The target was an ANR family transcriptional regulator from Enterobacteriaceae.

Target sequence: MDWQSDKRDPATLWFSLSSRAAEHEQGKEWHIAALLWKEAAQYAKAHLNIEWANLRGDFCTLRANRLPKYNE

Starting minibinder sequence: MSAEELLELLDELRRRLEDPIIKKRAEEAQEIVRSGKASDKTVAKHGIFVMRPFMTEVYGSKYSREFDEIADMNAKDATKALKMMADLVKEAIQ

The predicted pose of the binder on its target:
Amino acid sequence: MDWQSDKRDPATLWFSLSSRAAEHEQGKEWHIAALLWKEAAQYAKAHLNIEWANLRGDFCTLRANRLPKYNE
Amino acid sequence: MSAEELLELLDELRRRLEDPIIKKRAEEAQEIVRSGKASDKTVAKHGIFVMRPFMTEVYGSKYSREFDEIADMNAKDATKALKMMADLVKEAIQ
């Protein structure tokens, strides 16, 4: 069992979650991207990355809430 | 990097950005730079907060490692972090 290299360590989780969030955001999967950005923010070490992840999470949430009413 | 170079890059990013919220941040960053009153740390924060969303919007996770390096540098030397970010953006959009 390889739980010592488990993706749960903070740096590994930050990288995985933020990378997945960015890919979903690029694909305009706004709800999923928002959730992943907010989760990623909890594992970021640098203040700039924390602020960045929260910023993207907020933008993706805004995008998710706008689309159903006017364009779908 | 000079204030003039940053203003020019922000103009270019405003032309390319699709996100109206980030476009507004670019305008605000330019106002801060033009004021001549902001610290290097404040200028770098506002510049990077425009450039990084732009790069995510266009390239997704492609530059995630570079962004982490820039974030770490910003804690030590905000002017250098801004230069690193700007150079990355310039290379990517050429």
């Amino acid at each position: 069992m390889d739980w010592q290299s488990d993706k749960r360590d903070p740096a590994t989780l930050w990288f995985s979650l933020s990378s997945r969030a960015a890919e979903h955001e690029q694909g305009k999967e706004w709800h999923i991207a928002a959730l992943l950005w907010k989760e990623a923010a909890q594992y970021a070490k640098a203040h700039l990355n924390i602020e960045w992840a929260n910023l993207r999470g907020d933008f993706c949430t805004l995008r998710a809430n706008r689309l159903p009413k006017y364009n779908e | 990097m000079s204030a003039e170079e940053l203003l020019e890059l922000l103009d270019e990013l405003r032309r390319r950005l699709e996100d109206p919220i980030i476009k507004k941040r670019a305008e605000e960053a330019q106002e801060i730079v033009r004021s001549g009153k902001a610290s290097d740390k404040t200028v770098a924060k506002h510049g990077i907060f425009v450039m990084r969303p732009f790069m995510t919007e266009v390239y997704g996770s492609k530059y995630s490692r570079e962004f982490d390096e820039i974030a770490d540098m910003n804690a030590k030397d905000a002017t250098k972090a801004l230069k690193m970010m700007a150079d990355l953006v310039k290379e990517a959009i050429q």

All structures and effects described here came from calculation, and none was measured experimentally.

Round 1 introduced A3K/L17I into the starting design, the first baseline. Neither binder Ala3, in helix 1, nor Leu17, in the following loop, was in steady contact with the target. Predicted binding was far weaker, and the variant could not be placed reliably. The contacts did not explain this loss.

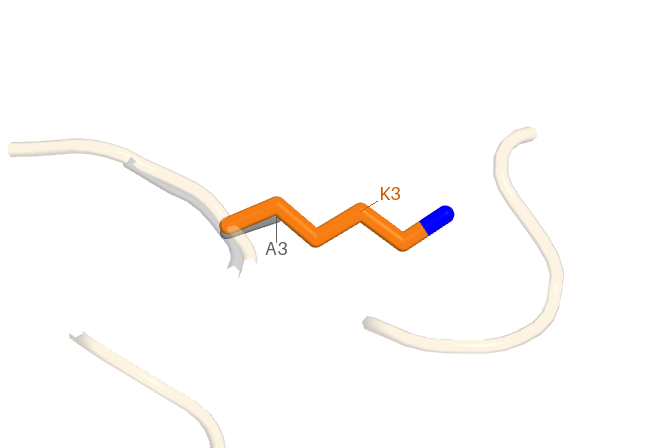
A3K on the baseline pose, with the old side chain gray and the new one orange; target residues, blue in close-ups, are too distant to appear here. Dashes in these pictures mark polar contacts in a single prediction; the text counts only contacts that most of the models share.

Round 2 tested R52M/T56I/S61A. In binder helix 3, Arg52 hydrogen-bonded to target Asn49 and lay against Trp52, while Thr56 contacted target Ala22 and Trp52. Binder Ser61, in helix 4, touched target Ser19 and hydrogen-bonded to Glu23. The variant scored far below the baseline and had no dependable binding mode. Removing two hydrogen-bonding side chains was a plausible cause, although no substitution was isolated.

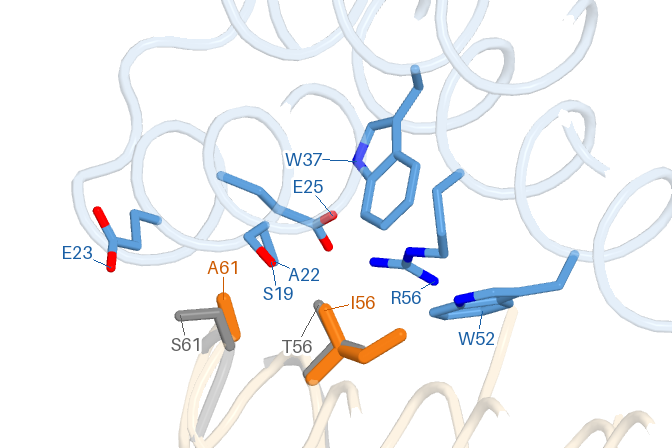
T56I/S61A on the baseline pose, near target Ser19, Ala22, Glu23 and Trp52.

In round 3, D19W/I21R replaced binder loop residue Asp19, which grazed target Arg56 and Phe59, and helix 2 residue Ile21, which just reached target Leu62. The calculation strongly disfavored the pair and left the complex uncertain. Removing an acid and adding a base near target Arg56 and Arg63 may have created repulsion.

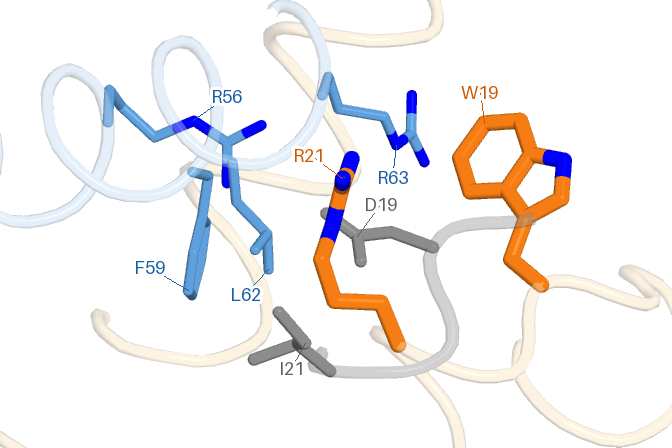
D19W/I21R on the baseline pose, with target Arg56, Phe59, Leu62 and Arg63.

Round 4 combined R52M/D68M/A71H. Binder Arg52 and Asp68 both hydrogen-bonded to target Asn49, and Asp68, in helix 4, also bonded to target Trp14. Nearby, binder Ala71 rested against target Leu48. This variant underperformed by a wide margin in silico, with no credible pose. Methionines could not replace those hydrogen bonds, and histidine may have crowded Leu48.

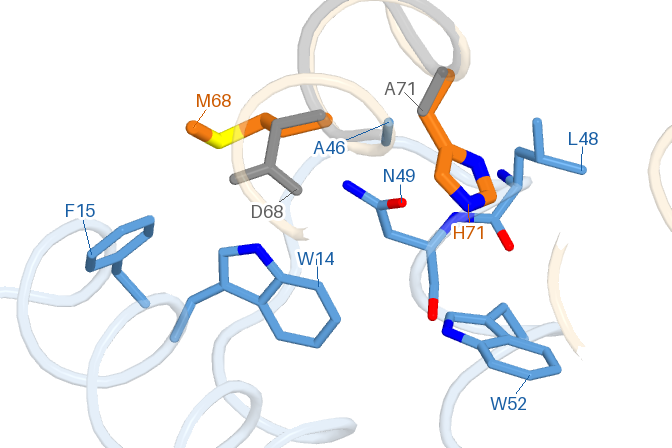
D68M/A71H on the baseline pose, near target Trp14, Leu48 and Asn49.

Round 5 made K45T/S61N. Binder Lys45, in helix 3, formed a salt bridge with target Glu51, and binder Ser61 sat against target Ser19 and Glu23, hydrogen-bonding to the latter. The pair was predicted to be very harmful, and new contacts could not be assigned. Threonine lacked the charge for the bridge, and asparagine may have fitted poorly in the space of a serine; either could have contributed.

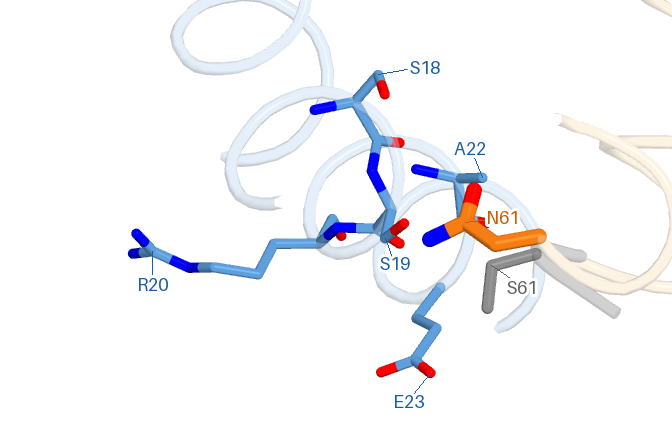
S61N on the baseline pose, near target Ser19, Ala22 and Glu23.

Round 6 examined T56V/Y59V/D68I. Binder Thr56 contacted target Ala22 and Trp52, binder Tyr59 at the end of helix 3 brushed target Gln26, and binder Asp68 bonded to target Trp14 and Asn49. Predicted binding was weaker, and the pose was unreliable. All three substitutions removed polar groups, and the inability of isoleucine to accept hydrogen bonds offered one possible explanation.

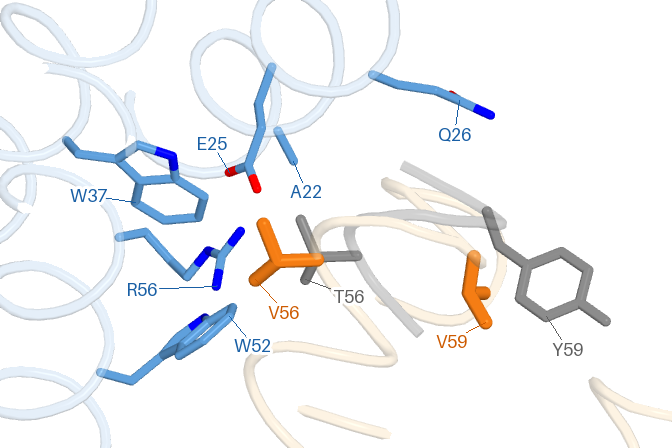
T56V/Y59V on the baseline pose, near target Ala22, Gln26 and Trp52.

Round 7 introduced I22N/F49M. Binder Ile22, in helix 2, made only marginal contact with target Arg56, while binder Phe49, in helix 3, lay against target Leu48 and Glu51. Predicted binding was far stronger, and the variant became the baseline. Asn22 hydrogen-bonded to target Arg56 and met Phe59, and Met49 contacted target Leu48, Glu51, Trp52 and Leu55. Elsewhere, binder Lys45 and Ser64 gained packing against target Glu51 and Phe15, respectively. A polar partner for the arginine and broader hydrophobic contact could each have helped.

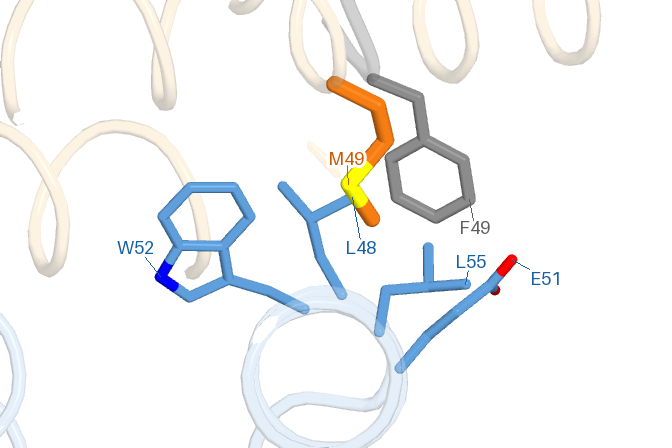
F49M among target Leu48, Glu51, Trp52 and Leu55.

In round 8, E18K/D68N altered binder loop residue Glu18, which lightly touched target Lys28, and binder Asp68, the partner of target Trp14 and Asn49. The variant scored far below the new baseline and could not be positioned with confidence. Lysine may have been repelled by target Lys28. Asparagine could in principle still form hydrogen bonds, so the loss could not simply be assigned to position 68.

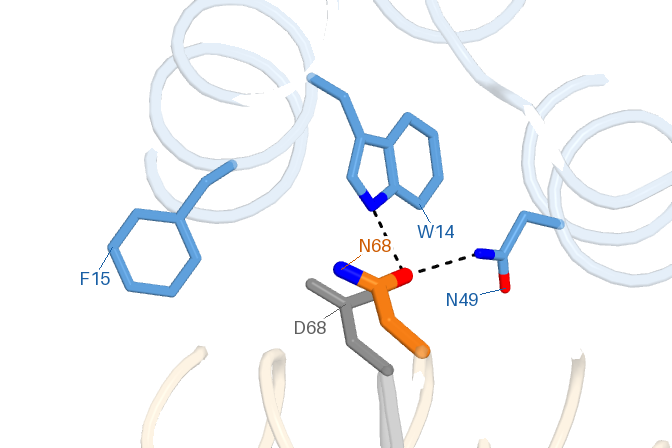
D68N with target Trp14, Phe15 and Asn49.

Round 9 tested D72A alone, at a helix 4 position that scarcely reached target Ala46. The substitution was strongly disfavored by the calculation, and no trustworthy complex emerged. So slight a contact did not account for the effect.

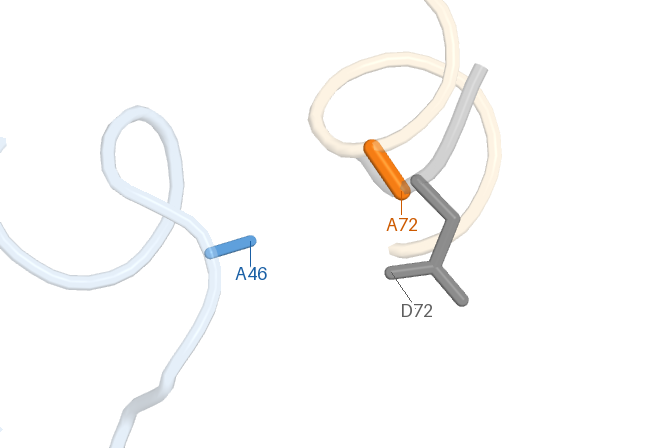
D72A on the baseline pose, beside target Ala46.

Round 10 spread I21M/E57K/R65Q over three binder helices. Ile21 leaned on target Leu62, Glu57 grazed target Gln26, and Arg65 lay against target Phe15. The combination greatly underperformed in silico, leaving its placement unresolved. Disturbed packing at Leu62 or Phe15, or the charge reversal at binder position 57, might have been responsible.

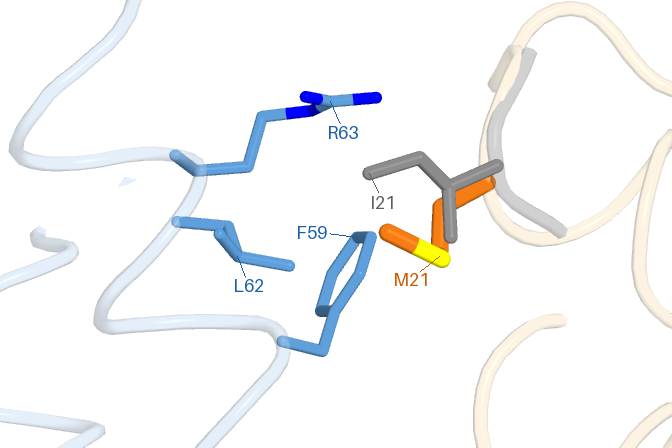
I21M on the baseline pose, with target Phe59, Leu62 and Arg63.

Round 11 made E18W/M49F/N74F. Binder Glu18 just reached target Lys28, binder Met49 contacted target Leu48, Glu51, Trp52 and Leu55, and binder Asn74, in helix 4, touched target Leu48. The set was predicted to be helpful and was carried forward. Trp18 lay against target Lys28 and Arg63, Phe49 kept the partners of the methionine, and Phe74 met target Leu48. Aromatic rings probably suited the leucine and the aliphatic stems of the basic residues, though their contributions were not separated. The return of phenylalanine suggested that methionine was not required at position 49.

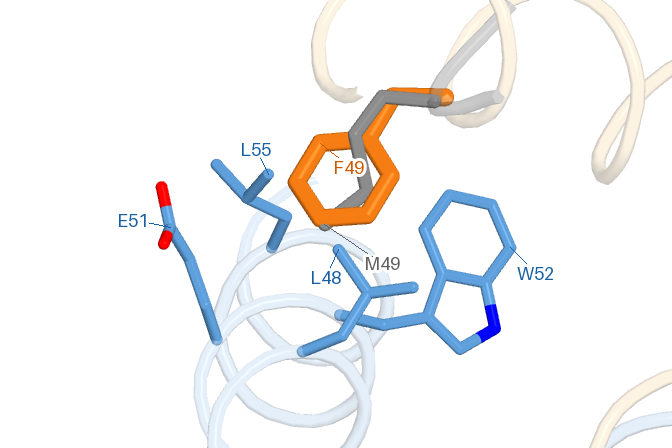
M49F among target Leu48, Glu51, Trp52 and Leu55.

Round 12 paired K45R/D68P. Binder Lys45 touched target Leu48 and formed its salt bridge with Glu51, while binder Asp68 still bonded to target Trp14 and Asn49. Predicted binding was much weaker, without a reliable pose. Proline removed the hydrogen-bonding side chain and may have distorted helix 4. Arginine preserved the charge at position 45, but a cost from its different shape could not be excluded.

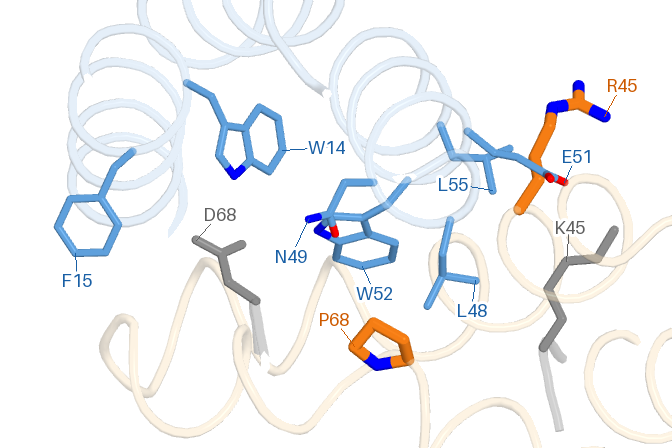
K45R/D68P on the baseline pose, near target Trp14, Leu48, Asn49 and Glu51.

In round 13, W18K/F49K replaced binder Trp18, which rested on target Lys28 and Arg63, and binder Phe49, which covered target Leu48, Glu51, Trp52 and Leu55. The variant scored far below the baseline, and its contacts could not be determined. One lysine faced positive charges and the other a largely hydrophobic patch, so both were plausibly mismatched.

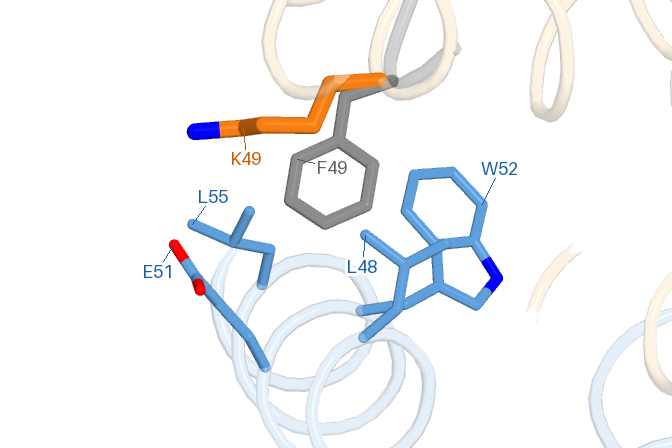
F49K on the baseline pose, with target Leu48, Glu51, Trp52 and Leu55.

Round 14 examined P53A alone. Binder Pro53 lay within helix 3, against target Trp52 and Arg56. The variant outperformed the baseline in silico and replaced it. Ala53 only grazed those two residues, and binder Trp18 lost its packing with target Arg63, but binder Arg25 was no longer close to the like-charged target Arg56. A more regular helix or reduced repulsion may have outweighed the lost packing.

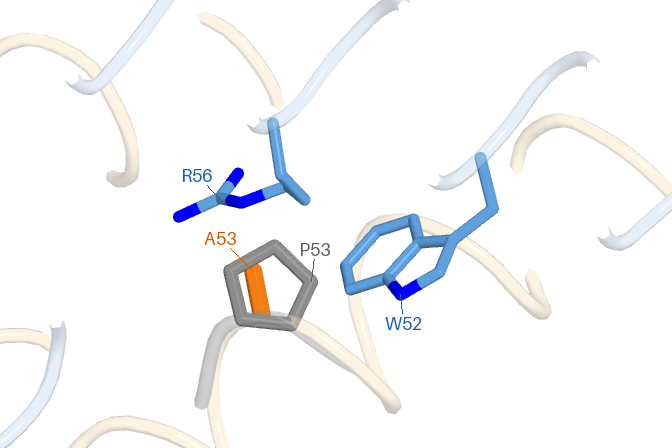
P53A beside target Trp52 and Arg56.

Round 15 combined N22D/T56I/D68N. Binder Asn22 hydrogen-bonded to target Arg56 and touched Phe59, binder Thr56 now contacted target Ala22 and Glu25, and binder Asp68 bonded to target Trp14 and Asn49. The set was predicted to be harmless but offered no clear gain, so the baseline was retained. Asp22 formed a salt bridge with target Arg56 while keeping Phe59, Ile56 additionally reached target Trp37 and Trp52, and Asn68 preserved both hydrogen bonds. Conserved interactions probably explained the tolerance, although opposing effects could have cancelled. The result also cautioned against blaming T56I or D68N alone for rounds 2 and 8.

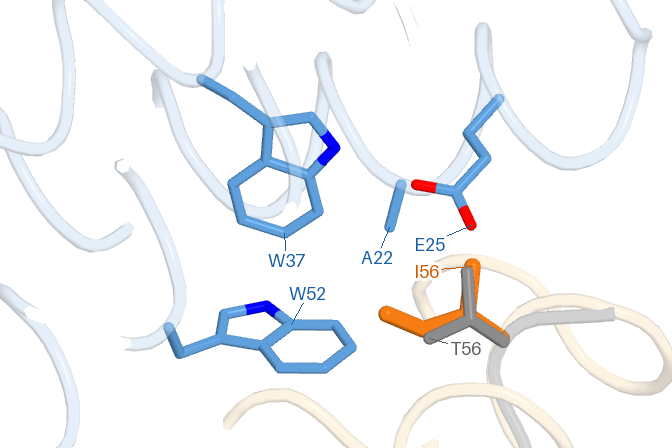
T56I with target Ala22, Glu25, Trp37 and Trp52.

Round 16 tested T56Y/R65M, where binder Thr56 met target Ala22 and Glu25 and binder Arg65 lay against target Phe15. The calculation disfavored the pair. Tyr56 contacted target Ala22, Trp37 and Trp52, whereas Met65 hardly reached Phe15. Binder Arg25 gained packing with target Phe59, but binder Asp19 and Asn22 lost theirs, as did binder Ile21 with target Leu62. The bulky tyrosine may have shifted the binder, and the reduced contact at position 65 may also have mattered.

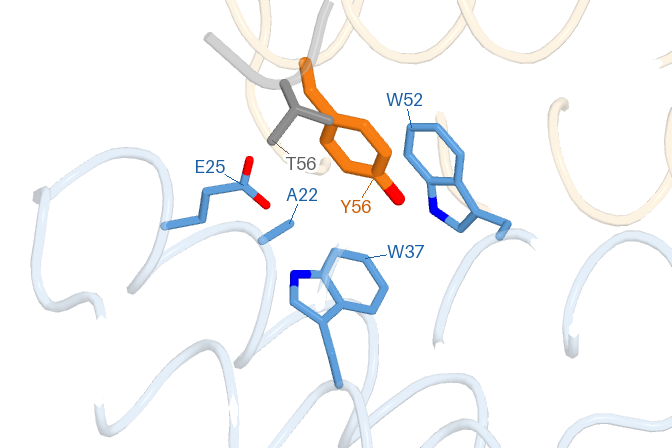
T56Y with target Ala22, Glu25, Trp37 and Trp52.

Round 17 introduced K45F, replacing the binder lysine that touched target Leu48 and paired with Glu51. Predicted binding was far weaker, and no dependable pose was obtained. Because this substitution stood alone, it suggested that an aromatic ring could not stand in for the flexible, positively charged partner of Glu51.

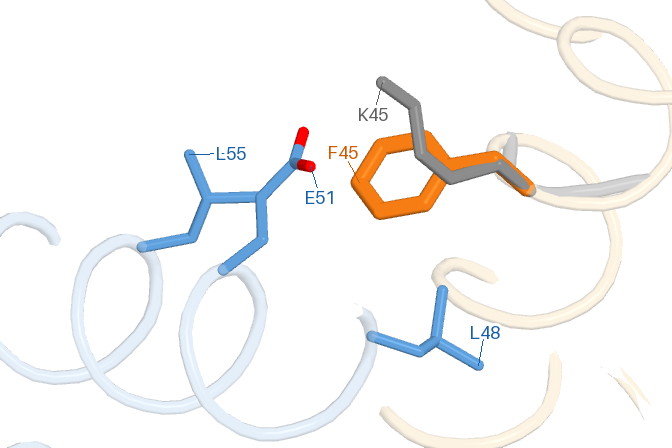
K45F on the baseline pose, with target Leu48, Glu51 and Leu55.

The best design overall came from round 14 and carried E18W/I22N/P53A/N74F relative to the start. Its predicted binding was far stronger than that of the starting design, and its interface was modelled with confidence.

Final sequence: MSAEELLELLDELRRRLWDPINKKRAEEAQEIVRSGKASDKTVAKHGIFVMRAFMTEVYGSKYSREFDEIADMFAKDATKALKMMADLVKEAIQ

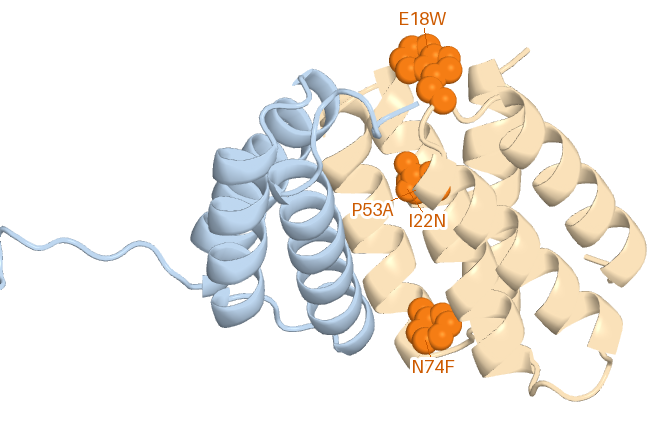
The whole final complex, with the target pale blue, the binder pale orange and the side chains that differ from the start as orange spheres.

Taken together, the predictions favored hydrophobic cover for target Leu48, supplied by binder Ile48, Phe49, Ala71 and Phe74, with phenylalanine or methionine at position 49 extending to target Trp52 and Leu55. Around this patch they favored polar partners: binder Lys45 for target Glu51, binder Arg52 for target Asn49, and aspartate, or possibly asparagine, at position 68 for target Trp14 and Asn49. The basic and hydrophobic stretch from target Arg56 to Arg63 was matched by binder Asp19, Ile21 and an asparagine or aspartate at 22. Tryptophan at 18 belonged to a favored set, and alanine was preferred to proline at 53. Along the target helix running through Phe15 to Gln26, the best model used small polar binder residues at 56, 61 and 64, Arg65 against target Phe15, and backbone hydrogen bonds from positions 57 and 58 to target Gln26.

The calculations argued most directly against phenylalanine at binder position 45 and alanine at 72. With less certainty, because the substitutions came in groups, they disfavored positive charge at 18, 21 or 49, loss of side-chain hydrogen bonding at 52 or 68, replacement of Ser61 or Arg65, and a bulky aromatic residue at 56.